# Changing a minibinder against a Levilactobacillus zymae sugar-phosphate isomerase

Target, an RpiB/LacA/LacB family sugar-phosphate isomerase: MLKVIVGADRLGAELKDQVRRHLLAQGIIVQDVTPDNEFDYFRAGYEVGRGVVSGEFKRGFIFGSTGMGESIVANKYAGVYCALCESTKSARLARELNNANVLALGSRLVTPDLANEMVDLFMTTPFNQGAAEDPSLDVNFKHAQATERQIVAEQQKNSTN

Starting binder, 86 residues: SKNAGKIKTPKDKAKVAKRGEKELKKAQKRAKKGGGMTPAQLKELKRLILQLKIMLTAAEEGDTAKKLFVAIADTIDELIALMAAA

Computed backbone of the complex, before any changes:
Amino acid sequence: MLKVIVGADRLGAELKDQVRRHLLAQGIIVQDVTPDNEFDYFRAGYEVGRGVVSGEFKRGFIFGSTGMGESIVANKYAGVYCALCESTKSARLARELNNANVLALGSRLVTPDLANEMVDLFMTTPFNQGAAEDPSLDVNFKHAQATERQIVAEQQKNSTN
Amino acid sequence: SKNAGKIKTPKDKAKVAKRGEKELKKAQKRAKKGGGMTPAQLKELKRLILQLKIMLTAAEEGDTAKKLFVAIADTIDELIALMAAA
Repeated sequence: MLKVIVGADRLGAELKDQVRRHLLAQGIIVQDVTPDNEFDYFRAGYEVGRGVVSGEFKRGFIFGSTGMGESIVANKYAGVYCALCESTKSARLARELNNANVLALGSRLVTPDLANEMVDLFMTTPFNQGAAEDPSLDVNFKHAQATERQIVAEQQKNSTN
Repeated sequence: SKNAGKIKTPKDKAKVAKRGEKELKKAQKRAKKGGGMTPAQLKELKRLILQLKIMLTAAEEGDTAKKLFVAIADTIDELIALMAAA
């Protein structure tokens, strides 16, 4: 069974639960890391990011009032590529062009129906296959990963004393 | 599921994925036209299409779990049965 990880702050919690029910109806296992809906955006971003970077989950979804704080926190993990999206087009392109592995959504920015459409596209859009035979997207993603490794190395050098 | 015993090798999995892509296209065409289906049947068809599409995407991205391909095969059978009943 396919599985995803989800989390939300208090203001995104209802949208998270609506998307969770939608995913469950498709036979997807949903790990909800904020099940009592009393968490802040720091915890939601941290827990979803951790689940994705560990390799346990290929995709995650984070929900807030705007989703911005969640995306900031999740993107602190090397190996997390979180896209904050407000449209079906941006959710699809985040997958197609940038291999995003976390989608952030804002309950003030999207309706539940739009969120479900965005999630469906995020779940069904492979990296680079919508653009078929565009090797520059693969090369660019590898360069982004190399840049990420450089940043991590610089941060470790500065912190090792 | 009757498909669990039929899916053992990478070749079996490849056949299931190829069959799934073919049946997905047929189901999508039927859903677009909607002919001969009740609203309840069309809703179920669209649910199965989405479920199959999600699973085929995971397979394309390198998931090799037997359970995934059994689920793909089972969903194909459900799609065929639903379209035949309408």

The site combined a helical surface of the target (A25, Q26, D120, M123, T124) with loop residues (L2, I28, P126) and the nearby R59, R95 and Q129. The binder met it mainly through helix 2, with L68 reaching in from helix 3. All structures here were computed, so read every effect on binding as a prediction rather than a measurement.

Each variant was made from the best design so far, called the parent. Changed positions always belong to the binder.

## Helix 2 and its neighbors

The first variant changed E to V at position 60 and K to L at 67. E60 had rested against target P126 and hydrogen-bonded to Q129, while K67 grazed target M1. Predicted binding went down. V60 kept only P126, and L67 made no lasting contact. Binder T57 picked up P126, but binder R47, I54 and A58 lost their contacts with target A25, Q26 and L2, respectively. Valine's poor fit in helices may have contributed.

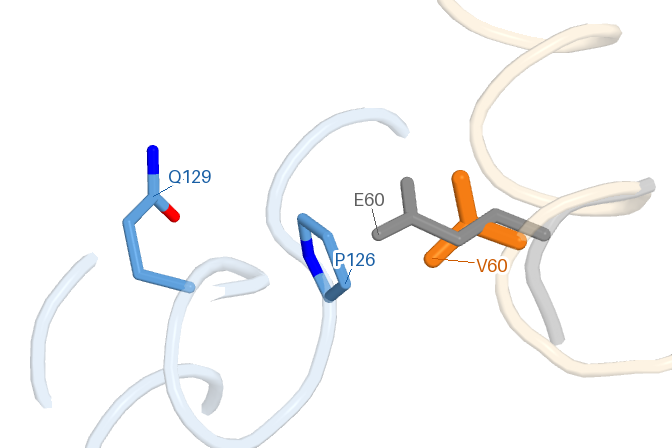
E to V at position 60 beside target P126 and Q129, with the old side chain gray, the new one orange and target residues blue. Dashes in these pictures mark polar contacts in a single prediction; the text counts only contacts that most of the models share.

Next came L to R at position 50, M to W at 55 and L to R at 68. L50 had lain against target Q26 and D120, L68 against target L2, and M55 had only brushed L2. The model expected binding to fall sharply and found no reliable docked arrangement. Trading two contacting leucines for charged residues probably cost nonpolar packing, though the bulky tryptophan could also have interfered.

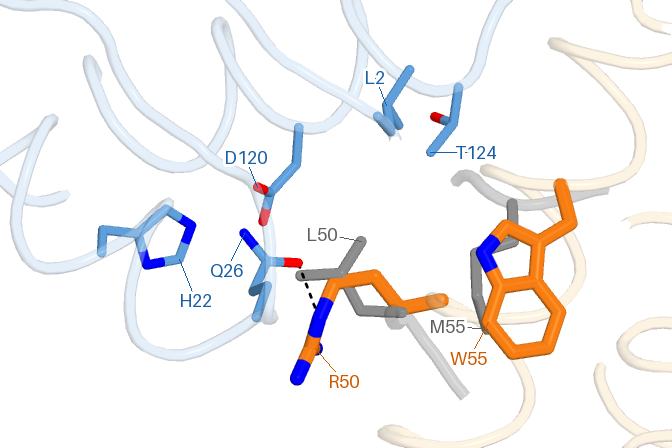
L to R at position 50 and M to W at 55, with target L2, H22, Q26, D120 and T124.

The binder was then altered by E to Q at position 60, A to D at 65 and K to R at 66. Of these, only E60 had steady target contacts, with P126 and Q129. The predicted grip tightened, and this variant became the parent. Q60 kept P126 but lost Q129, while D65 and R66 made no lasting contact. Binder T57 gained P126, as it had in the weaker V60 variant, so the contacts did not explain the improvement.

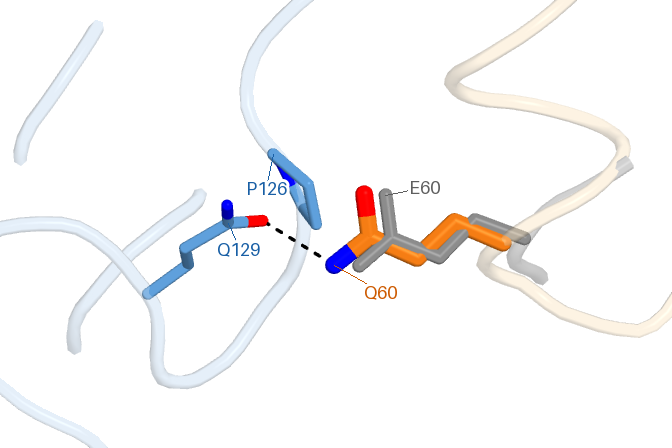
E to Q at position 60, with target P126 and Q129.

Another variant combined M to Q at position 55 with A to V at 59. M55 had skimmed target L2, and A59 had no regular partner. The modeled complex was tighter than the parent's, so both changes were carried forward. Q55 still just reached L2, and V59 stayed off the target. An effect on the binder's own helix was possible, but no new contact accounted for the gain.

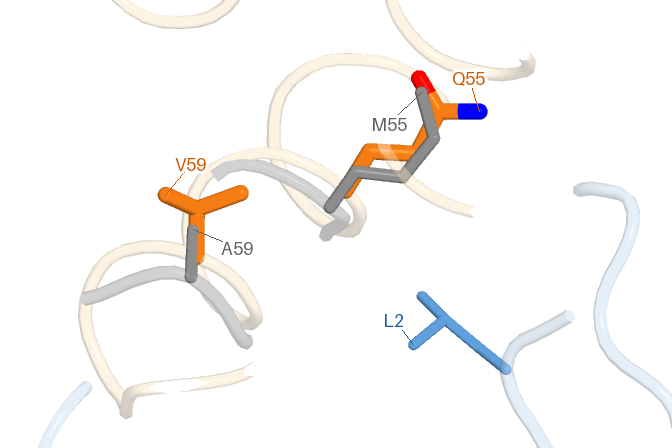
M to Q at position 55 and A to V at 59, with target L2.

## Target T124 and the arginine pair

K to R at position 53 was paired with E to Q at 61. K53 had leaned on target T124, while E61 formed salt bridges with target R59 and R95 and touched P126. This variant was predicted to bind far less tightly than the parent, and its placement was uncertain. Neutralizing a carboxylate beside two arginines was a plausible cause, though the two changes were not separated.

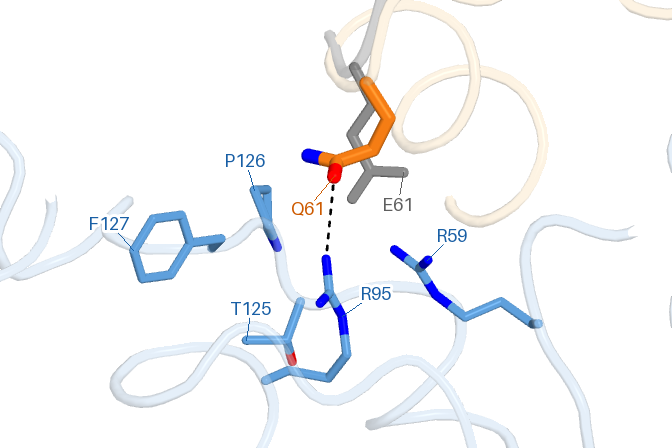
E to Q at position 61 among target R59, R95, T125, P126 and F127.

K to R at position 53 was also tried with V to A at 59 and Q to K at 60. K53 had contacted target T124, Q60 target P126, and V59 nothing consistently. For predicted binding, the combination was detrimental. R53 kept its packing and added a hydrogen bond to T124, A59 remained out of contact, and K60 lost P126. That loss, or undoing the valine, may have outweighed the new bond. Arginine at 53 was at least compatible with docking.

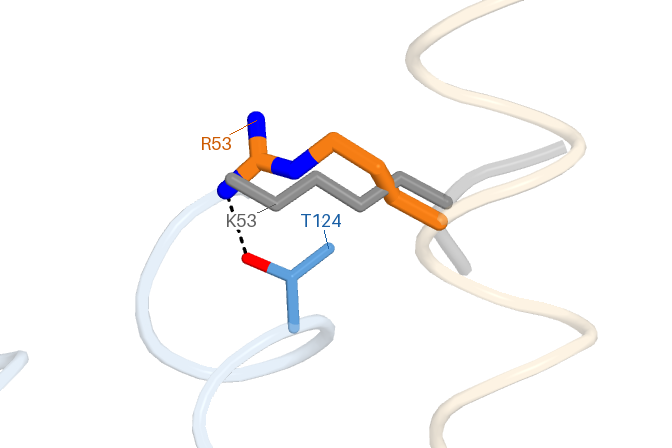
K to R at position 53, with target T124.

## Target A25, Q26 and L2

The next changes were R to L at position 47, K to S at 67 and L to E at 68. R47 had hydrogen-bonded to the backbone of target A25, K67 had grazed target M1, and L68 had packed against target L2. Predicted binding dropped steeply, leaving no trustworthy pose. A leucine side chain cannot donate that hydrogen bond, and glutamate is a poor partner for L2, so either could have been responsible.

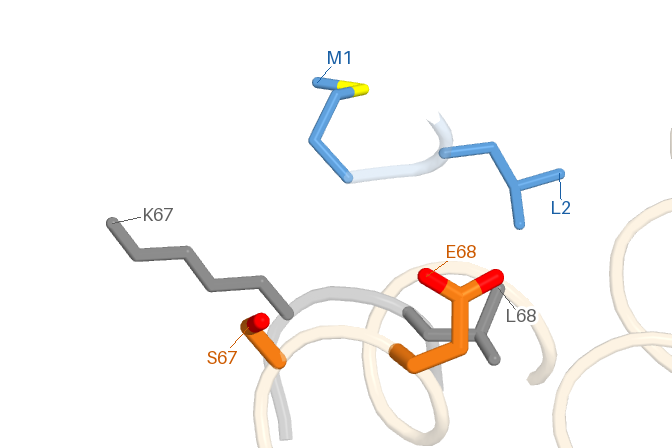
L to E at position 68 and K to S at 67, with target M1 and L2.

R to T at position 47 and L to W at 68 revisited the contacts with target A25 and L2. The model expected a large fall in binding and could not settle on a complex. Threonine was probably too short to reach the backbone, while tryptophan, though hydrophobic, may have been too large for the leucine's place.

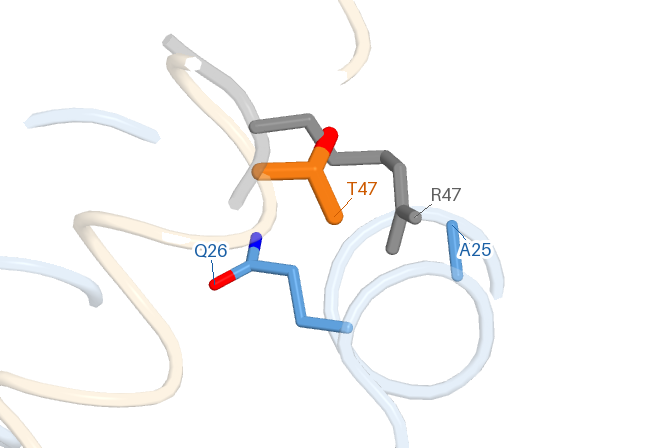
R to T at position 47, with target A25 and Q26.

The parent was next altered by Q to P at position 51 and Q to A at 60, whose glutamines had rested on target Q26 and P126, respectively. Its modeled grip loosened. P51 hardly reached Q26, A60 lost P126, and binder R47 lost its bond to target A25. Proline lacks a backbone NH and may have distorted helix 2 a turn away from R47.

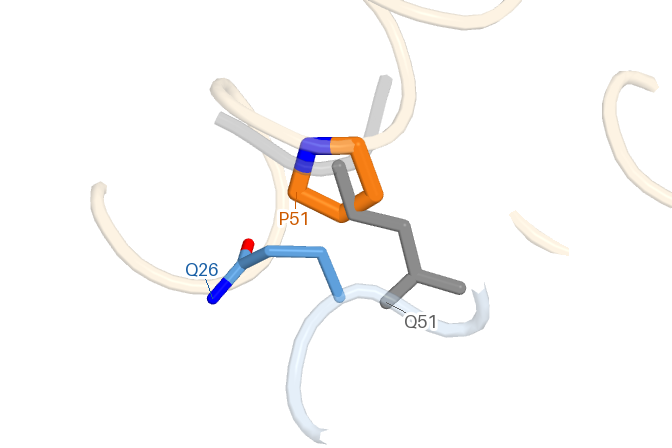
Q to P at position 51, with target Q26.

## Binder E61 and the flanking contacts

One variant carried Q to E at position 51, E to K at 61 and L to P at 68. The old residues had met target Q26, the R59/R95 pair plus P126, and L2, in that order. The predicted complex was much looser than the parent's, with no dependable geometry. Lysine would likely repel the arginines, and proline could have disrupted helix 3.

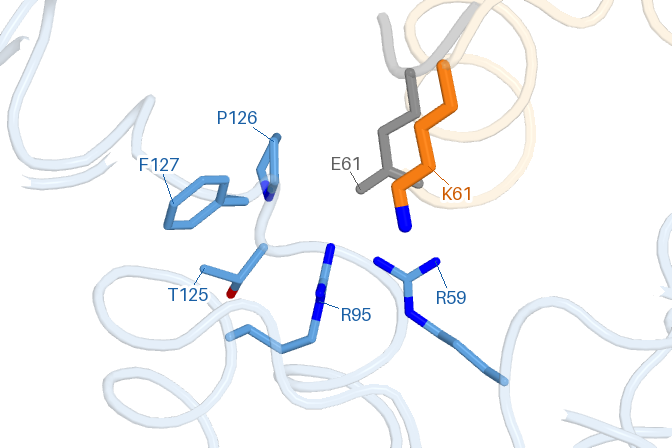
E to K at position 61, laid onto the parent's pose, with target R59, R95, T125, P126 and F127.

L to D at position 50 came with E to V at 61. L50 had covered target Q26 and D120, and E61 had paired with the target's arginines. This variant was expected to bind much more weakly and had no convincing placement. Aspartate would put negative charge near D120, while valine could form no salt bridge, so both changes were suspect.

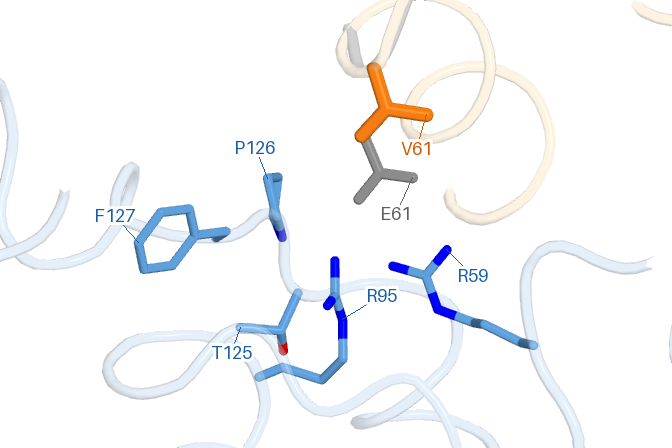
E to V at position 61, laid onto the parent's pose, with target R59, R95, T125, P126 and F127.

E to Q at position 61 returned, now with K to Q at 67. E61 had bridged target R59 and R95, and K67 had lightly touched target M1. The effect on computed binding was unfavorable. Q61 held both arginines through hydrogen bonds and kept P126, while Q67 still brushed M1. With the partners preserved, the lost negative charge was the likeliest explanation. Since Q61 and R53 each allowed docking in other variants, their earlier collapse may have required both.

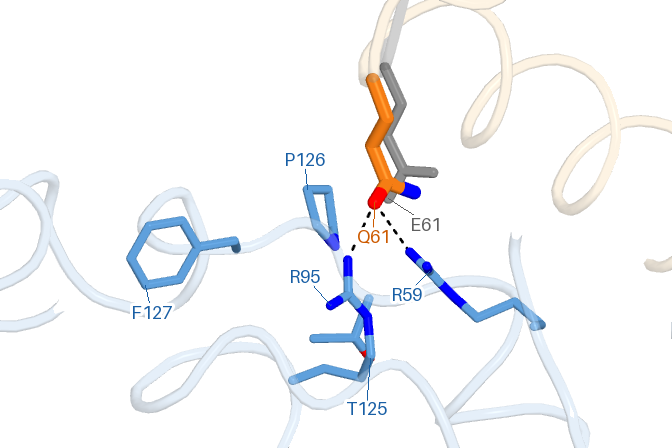
E to Q at position 61, with target R59, R95, T125, P126 and F127.

## The middle of helix 2

L to S at position 50, T to H at 57 and L to M at 68 were made together. L50 had contacted target Q26 and D120, and L68 target L2. T57 had hydrogen-bonded to the backbone of target T124 and nestled against T124 and P126. Predicted binding declined greatly, and no clear pose emerged. Serine offered little packing surface, and histidine may not have fitted where threonine approached the backbone so closely.

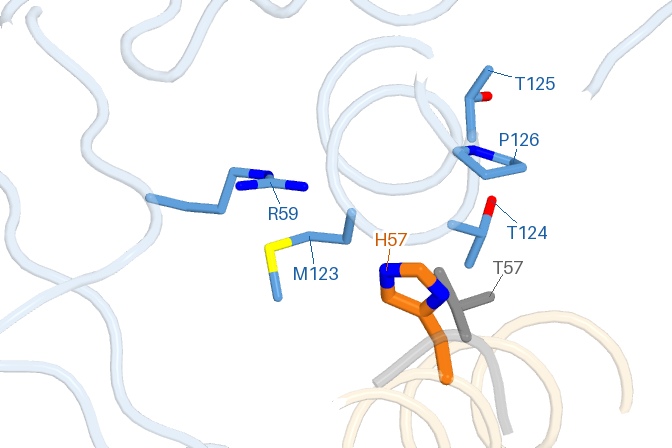
T to H at position 57, with target R59, M123, T124, T125 and P126.

L to I at position 50 was combined with I to Q at 54. L50 had adjoined target Q26 and D120, while I54 sat among target Q26, I28, M123 and T124. The model expected binding to plunge and could not dock the variant with confidence. A polar amide probably suited this largely nonpolar patch poorly, though isoleucine's different branching at 50 might also have mattered.

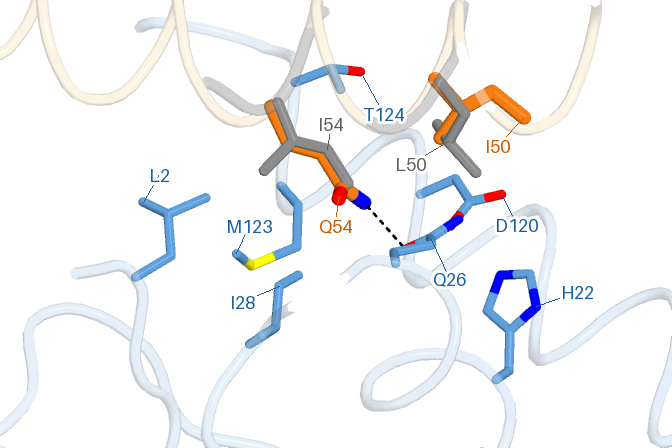
I to Q at position 54 and L to I at 50, with target L2, H22, Q26, I28, D120, M123 and T124.

The same two contacting residues were altered by L to M at position 50 and I to L at 54, along with K to D at 67, which had skimmed target M1. The predicted grip was greatly loosened. M50 retained its partners, L54 traded target Q26 for L2, and D67 lost M1. Binder R47, Q51 and A58 also lost target A25, Q26 and L2, respectively. The new shapes may have shifted helix 2 despite remaining hydrophobic, although a contribution from D67 could not be excluded.

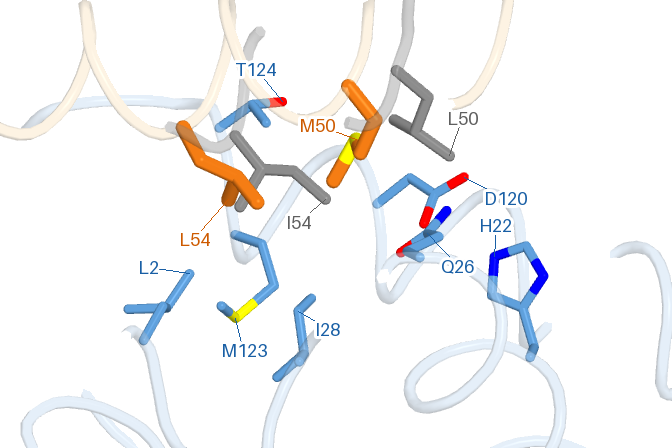
I to L at position 54 and L to M at 50, with target L2, H22, Q26, I28, D120, M123 and T124.

## The whole interface

The best design overall was the fourth variant: SKNAGKIKTPKDKAKVAKRGEKELKKAQKRAKKGGGMTPAQLKELKRLILQLKIQLTAVQEGDTDRKLFVAIADTIDELIALMAAA

It carried Q55, V59, Q60, D65 and R66, had a confidently modeled interface, and was predicted to bind far better than the start.

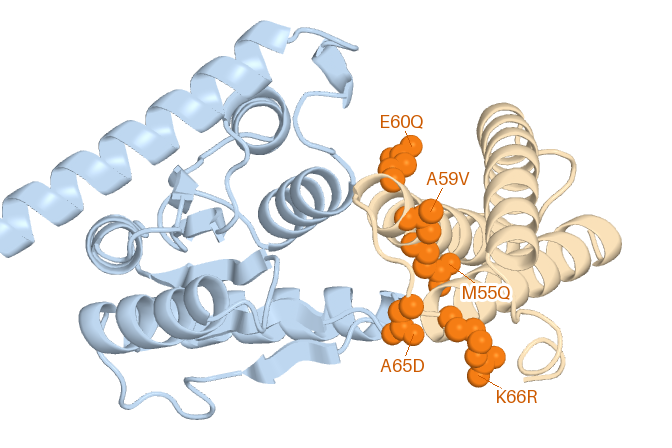
The final complex, with the target pale blue, the binder pale orange and side chains that differ from the start as orange spheres.

Because changes came in groups, preferences at single positions remained inferences. The predictions favored keeping the binder's nonpolar contacts in their original shapes: I54 against target Q26, I28, M123 and T124, L50 over Q26 and D120, and L68 with A58 against L2. They also favored negatively charged E61 facing target R59 and R95, a long donor like R47 reaching the A25 backbone, and compact T57 at the T124 backbone. Binder Q51, K53 and Q60 supplied further packing.

The gains came from peripheral changes, for reasons the contacts left unclear. The predictions argued against prolines in the contacting helices, removing or reversing the charge at 61, and putting polar, charged or reshaped side chains at 50, 54 and 68.